# Nanobody binding at the surface of a Chryseobacterium DUF6876 protein

## The target and its site

The target is a DUF6876 domain-containing protein from Chryseobacterium. Its site combines hydrophobic side chains on strands with neighboring helices and loops, and the binder is a 122-residue nanobody. All structures and binding effects described here are computed, not measured.

Target sequence: MTKRIKRRNSANELYDNYTFPQKLIQYRNGIHITEGIYDIVHNENFSQIIDIICRHKKNFEVEIWKFSRQHENRFTLMASNTLNIPFLKLENIEADFYFDDLILIKKNRLICLPIEENLY

Starting binder sequence: QVQLQESGGGLVQAGGSLRLSCAVSGSIFGFYRMGWYRQAPGKQREFVASIILGEYTFYRDSVKGRFTISRDNAKNTVYLQMNSLKPEDTAVYYCNAKITGPDGELYSPPYWGQGTQVTVSS

Predicted complex (target, then binder):
């Protein structure tokens, strides 16, 4: 039985089997992405959001980025430091994204899933 | 100066439960990430569960619905409640912590515990 039709969960819950290091993929603006991020970009129409993250100047060595549904097709993108203090919040982003949220880590010119962070 | 001390491992029958604990000692400003990894003989160490910023939890797919990570902020202790254990959960379980400083930067490599053995018999 599939629950994707009726329920929208965190994308982190589906993309949860990236438990070994893989070759990093060059993306844009000198930033690399992990296999998990690559799969989300291509499977879940996420390139717009990754591009925003890549263009934003670095504020901290480790940044926690959360993409969250407000309602319908409107989303918030928020970034915080490792003390959970936000330094950016963009609202009313229109996106065609199935899930309710996704958390990413940006560090050392790499964007990865939280489960991939300690692999690199 | 920071030390992680794991406890709660042991031998258990399939279908049973264990609760692992990881007490963190030392002078610590704050925690970015705490988590559990495991390694079976002849296999690579693999991610099991983590809690980031004290609120976001993540699990590998094979333990979802059976394992729960939690943190006691007052005791600097992270727990892994393991239910419905299976023989394939047999491994040494390692606690991991990444410490943050007052400026929101990370100053040290991650800290690791020495491991605690979990053995699940059929």
């Amino acid at each position: 039985m599939t629950k994707r039709i009726k329920r929208r969960n965190s994308a982190n819950e589906l993309y949860d089997n990236y438990t070994f290091p893989q070759k990093l993929i060059q993306y844009r603006n000198g930033i690399h992405i992990t296999e998990g991020i690559y799969d989300i970009v291509h499977n879940e129409n996420f390139s717009q959001i990754i591009d925003i993250i890549c263009r934003h100047k670095k504020n901290f060595e480790v940044e926690i980025w959360k993409f969250s549904r407000q309602h319908e097709n409107r989303f918030t993108l928020m970034a915080s430091n490792t003390l959970n203090i936000p330094f950016l919040k963009l609202e009313n982003i229109e996106a065609d994204f199935y899930f309710d949220d996704l958390i990413l880590i940006k560090k050392n010119r790499l964007i990865c899933l939280p489960i991939e962070e300690n692999l690199y | 100066q920071v030390q992680l001390q794991e406890s709660g491992g042991g031998l258990v029958q399939a279908g049973g439960s264990l609760r692992l604990s990881c007490a963190v000692s030392g002078s610590i400003f704050g925690f970015y990430r705490m988590g559990w990894y495991r390694q079976a003989p002849g296999k690579q160490r693999e991610f099991v569960a983590s809690i980031i910023l004290g609120e976001y939890t993540f699990y590998r797919d094979s333990v979802k619905g059976r394992f729960t990570i939690s943190r006691d902020n007052a005791k600097n202790t992270v727990y892994l409640q393991m239910n419905s254990l299976k023989p394939e959960d047999t491994a040494v379980y390692y606690c991991n912590a990444k410490i943050t400083g007052p400026d929101g930067e990370l100053y040290s490599p991650p800290y690791w515990g020495q491991g605690t053995q979990v053995t699940v018999s059929s």

Residues are numbered sequentially along each chain, not by an antibody scheme. On the target, Ile103, Pro114 and Ile115 form a nonpolar patch beside Asn12, which the binder's CDR2 approaches. CDR1 reaches target Val62, Ile64 and Glu117, while CDR3 meets the target loop carrying Thr82 and Leu83. The framework touches target Asn118 and the stretch from Glu13 to Phe20. The starting design is the first running best.

## The CDR2 aromatics

Trial 1 tests Y56W+G101I, and with this pair included the binder is predicted to underperform the running best. Binder Trp56 lies against target Lys66 and Ile103, as the tyrosine does, so the larger ring finds no new partner. In CDR3, Gly101 grazes target Leu83, whereas Ile101 grazes Val62 and Thr82. The binder shifts, gaining some contacts and losing others, including the hydrogen bond from its Glu55 to target Asn84. Added bulk at either position may be responsible.

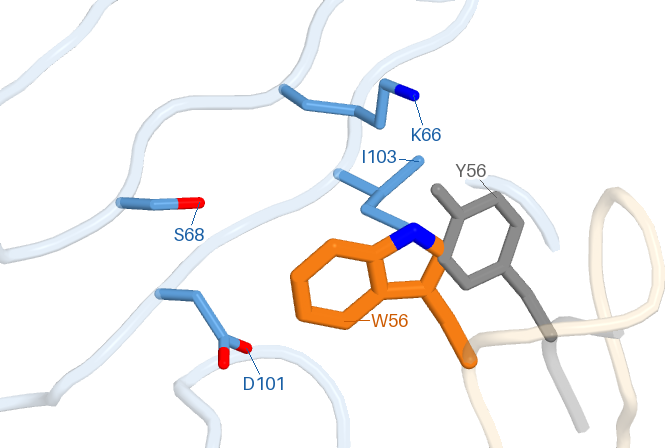
Y56W beside target Lys66 and Ile103, with the old side chain in gray, the new one in orange and target residues in blue. Each close-up shows one of several predicted models, with close polar atoms joined by dashes; the discussion ignores those that don't recur across predictions.

Trial 2 tests F58I, for which the predicted strength of binding shrinks. Binder Phe58 rests against target Asn12, Ile103 and Pro114, and isoleucine no longer reaches Ile103. Framework contacts with target Asn17, Thr19 and Asn118 also loosen. Both side chains are hydrophobic, so this single replacement suggests that the patch needs the reach and broad face of the ring.

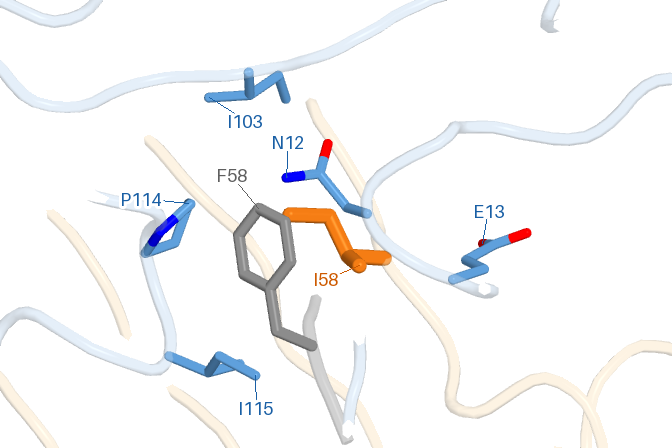
F58I among target Asn12, Ile103, Pro114 and Ile115.

## The loops facing target Thr82, Pro114 and Glu117

Trial 3 tests R33S+T100H, whose affinity is estimated to be higher than that of the running best. In CDR1, Arg33 forms a salt bridge with target Glu117 and a hydrogen bond to Asn118, while serine makes no lasting contact. In CDR3, His100 stays against target Thr82 and Leu83 but lacks the threonine's hydrogen bond to Thr82. Binder Phe58 now also reaches target Ile115.

The lost polar bonds do not explain a gain. Removing a long, charged side chain may let the nonpolar surfaces settle together, but neither replacement is tested alone. Both are carried forward.

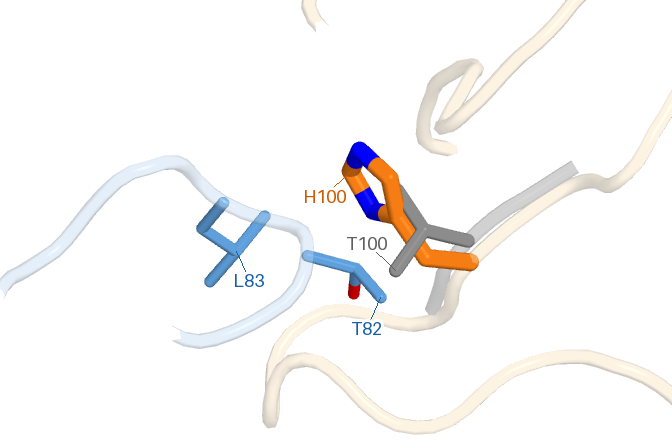
T100H beside target Thr82 and Leu83.

Trial 4 tests F29S+I52R, and with these replacements the binder is expected to fall far short of the running best. Beforehand, binder Phe29 in CDR1 only brushes target Leu83, and binder Ile52 in CDR2 sits against target Pro114. The variant cannot be placed reliably on the target, so its contacts are unknown. A long, charged arginine at the nonpolar patch is a plausible cause, although the loss of the CDR1 ring may contribute.

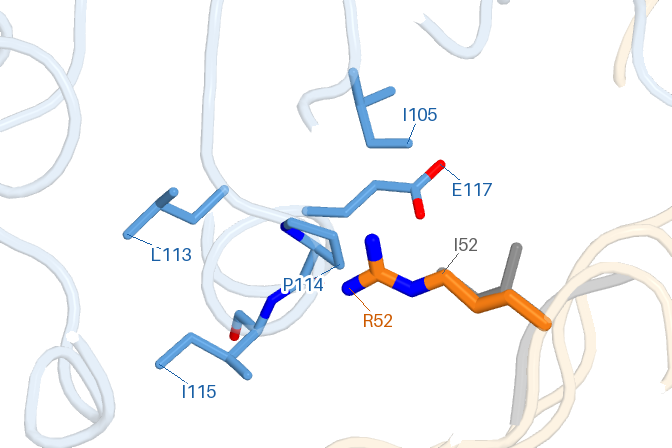
I52R laid onto the earlier design's pose, near target Ile105, Pro114, Ile115 and Glu117.

Trial 5 tests H100E+D103W, both in CDR3, and the computed strength of binding drops. Binder Glu100 keeps the histidine's contact with target Thr82 but not with Leu83. Binder Asp103 skims target Phe60 and Leu83, and the much larger tryptophan merely skims Phe60. Target Thr82 loses its hydrogen bond with the backbone of binder Gly104 and its contact with binder Leu106, and binder Tyr32 leaves target Ile64. The pair appears to seat CDR3 less well against the target loop.

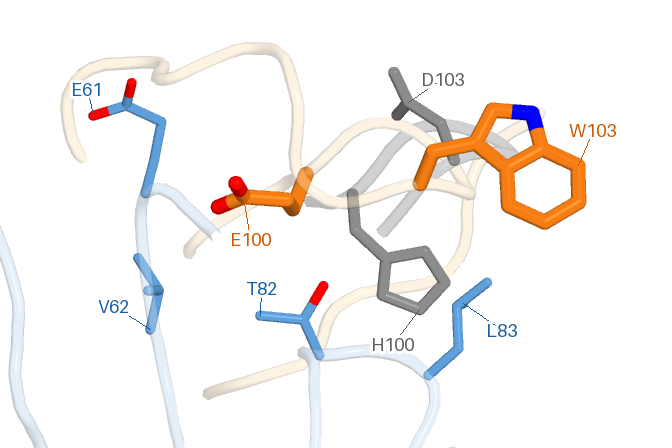
H100E+D103W near target Glu61, Val62, Thr82 and Leu83.

Trial 6 tests Y32M+N96M, whose affinity is estimated to be far lower than that of the running best. Binder Tyr32 in CDR1 lies across target Val62, Ile64, Thr82 and Glu117 and hydrogen-bonds to that glutamate. Binder Asn96 in CDR3 hydrogen-bonds to target Asn118. No dependable complex emerges for the variant. Methionine offers neither a ring nor a side-chain hydrogen-bond donor, so it probably substitutes poorly at one or both positions.

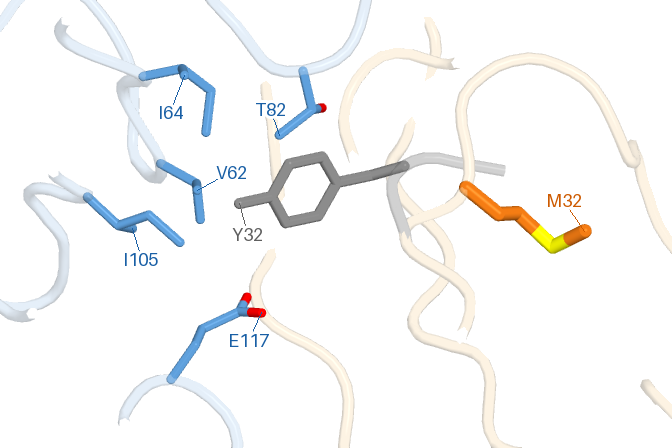
Y32M among target Val62, Ile64, Thr82 and Glu117.

Trial 7 tests Y32F+L53Y, and a binder carrying both is predicted to trail the running best. Binder Phe32, which lacks the tyrosine's hydroxyl, holds no consistent contact. In CDR2, Leu53 touches target Ile64, Thr82 and Asn84, whereas Tyr53 meets Val62, Thr82 and Ile105 and hydrogen-bonds to Glu117. The new tyrosine thus takes over much of the old one's site. The binder shifts, gaining framework contacts with target Thr19 and Phe20 but separating its Tyr37 from target Asn118. The site seems to favor a tyrosine, though supplying it from another loop may cost fit elsewhere.

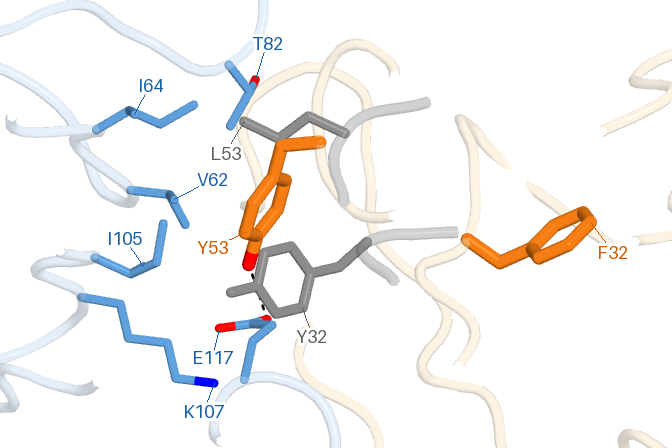
Y32F+L53Y near target Val62, Thr82, Ile105 and Glu117, with the old binder laid onto the new pose.

## Binder position 58 and the CDR3 contacts

Trial 8 tests F29M+F58D, for which the modelled strength of binding shrinks sharply. Binder Phe29 has only a glancing contact with target Leu83, while binder Phe58 covers target Asn12, Ile103, Pro114 and Ile115. The variant's placement is too uncertain to assign contacts. A carboxylate is costly to bury against nonpolar groups, so Asp58 is the likelier cause, in line with trial 2, although Met29 is not tested separately.

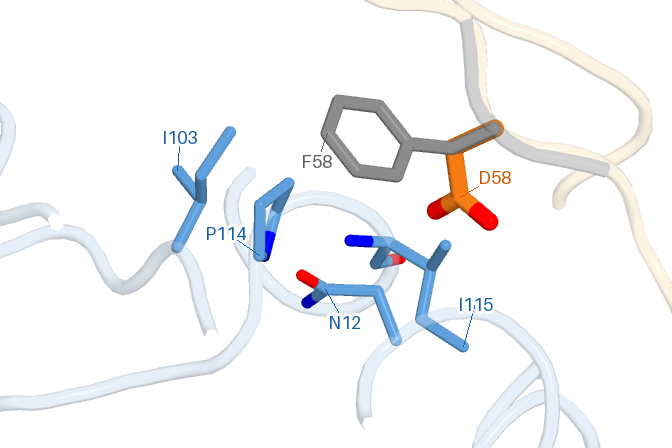
F58D laid onto the earlier design's pose, among target Asn12, Ile103, Pro114 and Ile115.

Trial 9 tests N96D, whose affinity is estimated to be close to that of the running best. Binder Asp96 has nearly the shape of asparagine and keeps the hydrogen bond to target Asn118, which may be why it is tolerated. Elsewhere, binder Lys98 is no longer near the like charge of target Lys107, while binder Tyr32 and Leu106 lose touch with target Ile64 and Thr82, respectively. The replacement is not carried forward.

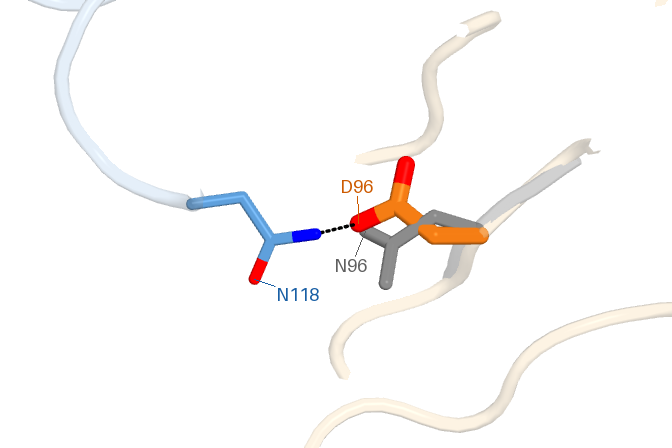
N96D beside target Asn118.

Trial 10 tests H100V+P110S, and with both included the binder is predicted to outbind the running best. Binder Val100 keeps contact with target Thr82 and gives up Leu83. Further along CDR3, Pro110 has no stable partner, whereas Ser110 hydrogen-bonds to target Asn118. Binder Lys98 loses a salt bridge to target Glu117, and binder Leu106 leaves target Thr82.

The new hydrogen bond may drive the gain, but the valine could also contribute. Because binder Glu100 in trial 5 likewise gives up target Leu83, that contact alone does not appear to decide the outcome. Both replacements are carried forward.

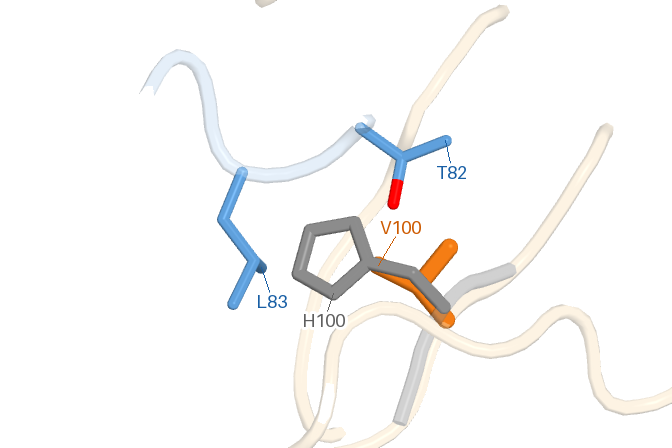
H100V beside target Thr82 and Leu83.

Trial 11 tests F58L+Y59D in CDR2, and the predicted strength of binding falls steeply. Binder Leu58 retains target Asn12 and Pro114 but loses Ile103 and Ile115. Binder Tyr59 lightly touches target Asp16, whereas Asp59 brings a negative charge close to target Glu13. Binder Lys64 gains a salt bridge to that glutamate, but the backbone hydrogen bond between binder Phe47 and target Thr19 disappears. Poorer coverage of the patch and charge repulsion may both contribute.

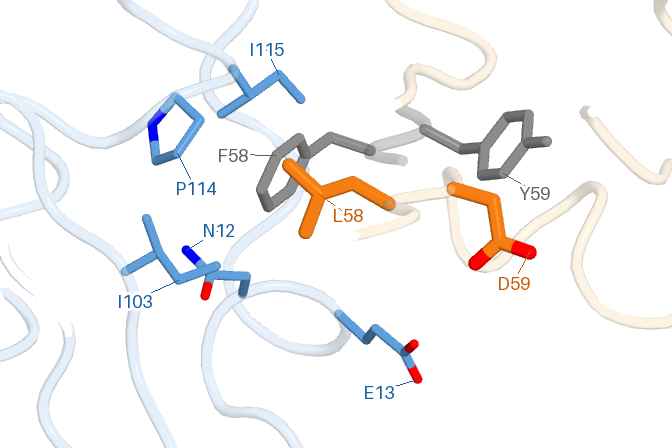
F58L+Y59D near target Asn12, Glu13, Ile103, Pro114 and Ile115.

Trial 12 tests F58S+P102T, whose estimated affinity is far below that of the running best. The binder adopts a different pose, in which its Ser58 leaves the nonpolar patch and hydrogen-bonds to the backbone of target Glu94. CDR3 position 102 trades a marginal contact with target Leu83 for one with Lys57. As with the other replacements at binder position 58, loss of the ring probably removes an anchor.

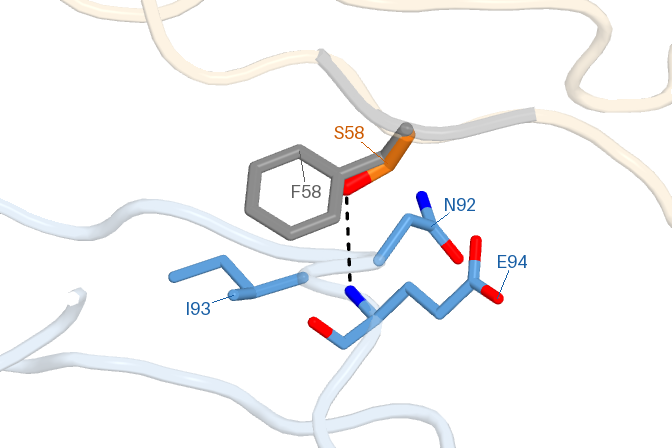
F58S near target Asn92, Ile93 and Glu94, with the old binder laid onto the new pose.

## The loops over the target's strands

Trial 13 tests Y32V+G104D, and with this pair the binder is expected to underperform the running best by a wide margin. Beforehand, binder Tyr32 spans target Val62, Ile64 and Thr82 and bonds to Glu117, while the backbone of binder Gly104 bonds to target Thr82. The variant has no reliable bound arrangement. Valine lacks the tyrosine's reach and hydroxyl, and aspartate may disfavor a CDR3 conformation that glycine allows. Either could account for the loss.

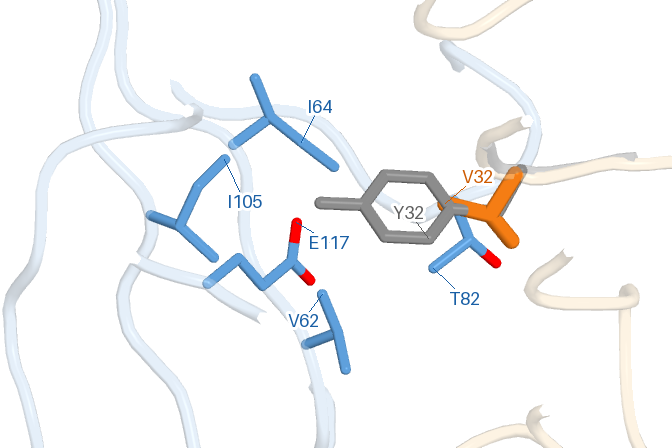
Y32V laid onto the earlier design's pose, among target Val62, Ile64, Thr82 and Glu117.

Trial 14 tests K98N in CDR3, for which the computed strength of binding grows. Binder Lys98 touches target Glu117 and hydrogen-bonds to Asn118, but sits near the positive charge of target Lys107. Asparagine keeps the hydrogen bond, gives up the Glu117 contact and carries no charge. Binder Tyr37 and Leu106 also gain contacts with target Leu119 and Val62, respectively. Relief of repulsion is a likely explanation, particularly as the lysine's salt bridge is already absent after trial 10. The replacement is carried forward.

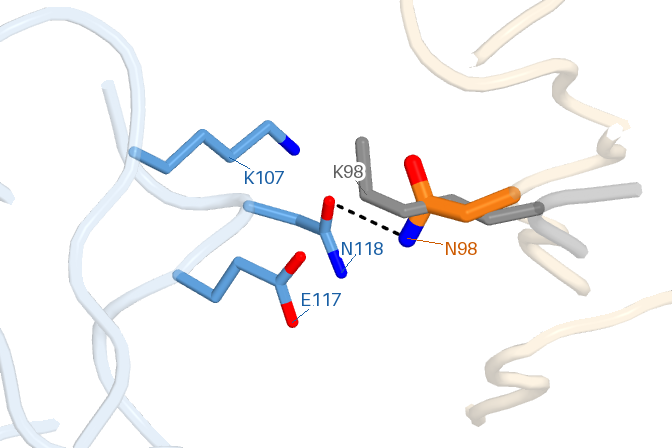
K98N near target Lys107, Glu117 and Asn118.

Trial 15 tests Y56D+S108T, whose affinity is estimated to be far lower than that of the running best. Binder Tyr56 leans on target Ile103, while Ser108 in CDR3 has no persistent contact. The variant cannot be positioned with confidence. Exchanging a ring for a charge beside the nonpolar patch seems more disruptive than adding a methyl group to serine, although the two effects are not separated.

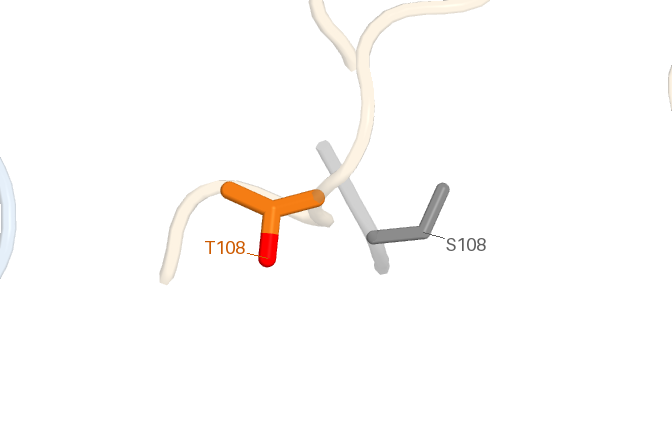
S108T laid onto the earlier design's pose, with no target residue close enough to be drawn.

## The whole interface

The best design overall comes from trial 14 and carries R33S+K98N+T100V+P110S relative to the start. It is predicted to bind far better than the starting design, and its interface is modelled with confidence.

Final binder sequence: QVQLQESGGGLVQAGGSLRLSCAVSGSIFGFYSMGWYRQAPGKQREFVASIILGEYTFYRDSVKGRFTISRDNAKNTVYLQMNSLKPEDTAVYYCNANIVGPDGELYSPSYWGQGTQVTVSS

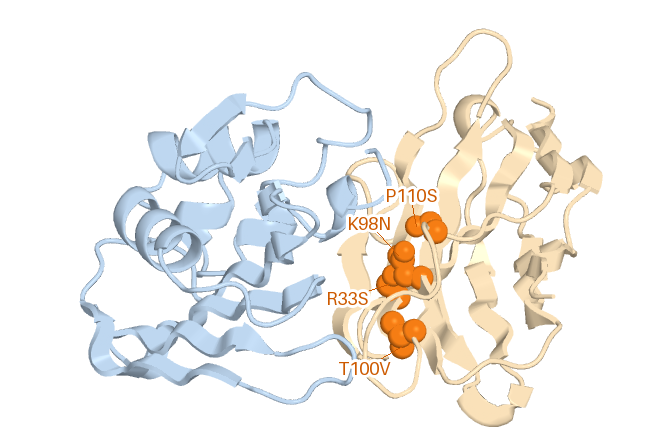
The final complex, with the target in pale blue, the binder in pale orange and the side chains that differ from the start as orange spheres.

The predictions favor aromatic anchors on the binder. The clearest is Phe58, which covers target Asn12, Ile103, Pro114 and Ile115, flanked by binder Ile52 and Tyr56. Binder Tyr32 combines a ring against target Val62 and Thr82 with a hydrogen bond to Glu117. Support for binder positions 32, 52 and 56 comes only from paired replacements.

Around target Asn118, the predictions favor neutral hydrogen-bonding groups, supplied by binder Tyr37, Asn96, Asn98 and Ser110, with aspartate tolerated at 96. Binder Val100 and the Gly104 backbone hold target Thr82, and the framework adds bonds to target Glu13, Asp16 and Thr19. A small serine suffices at binder position 33, and a salt bridge to target Glu117 appears dispensable.

The predictions disfavor aliphatic or small polar side chains at binder position 58, loss of binder Tyr32, new charges in CDR2 beside the nonpolar patch, and a positive charge close to target Lys107.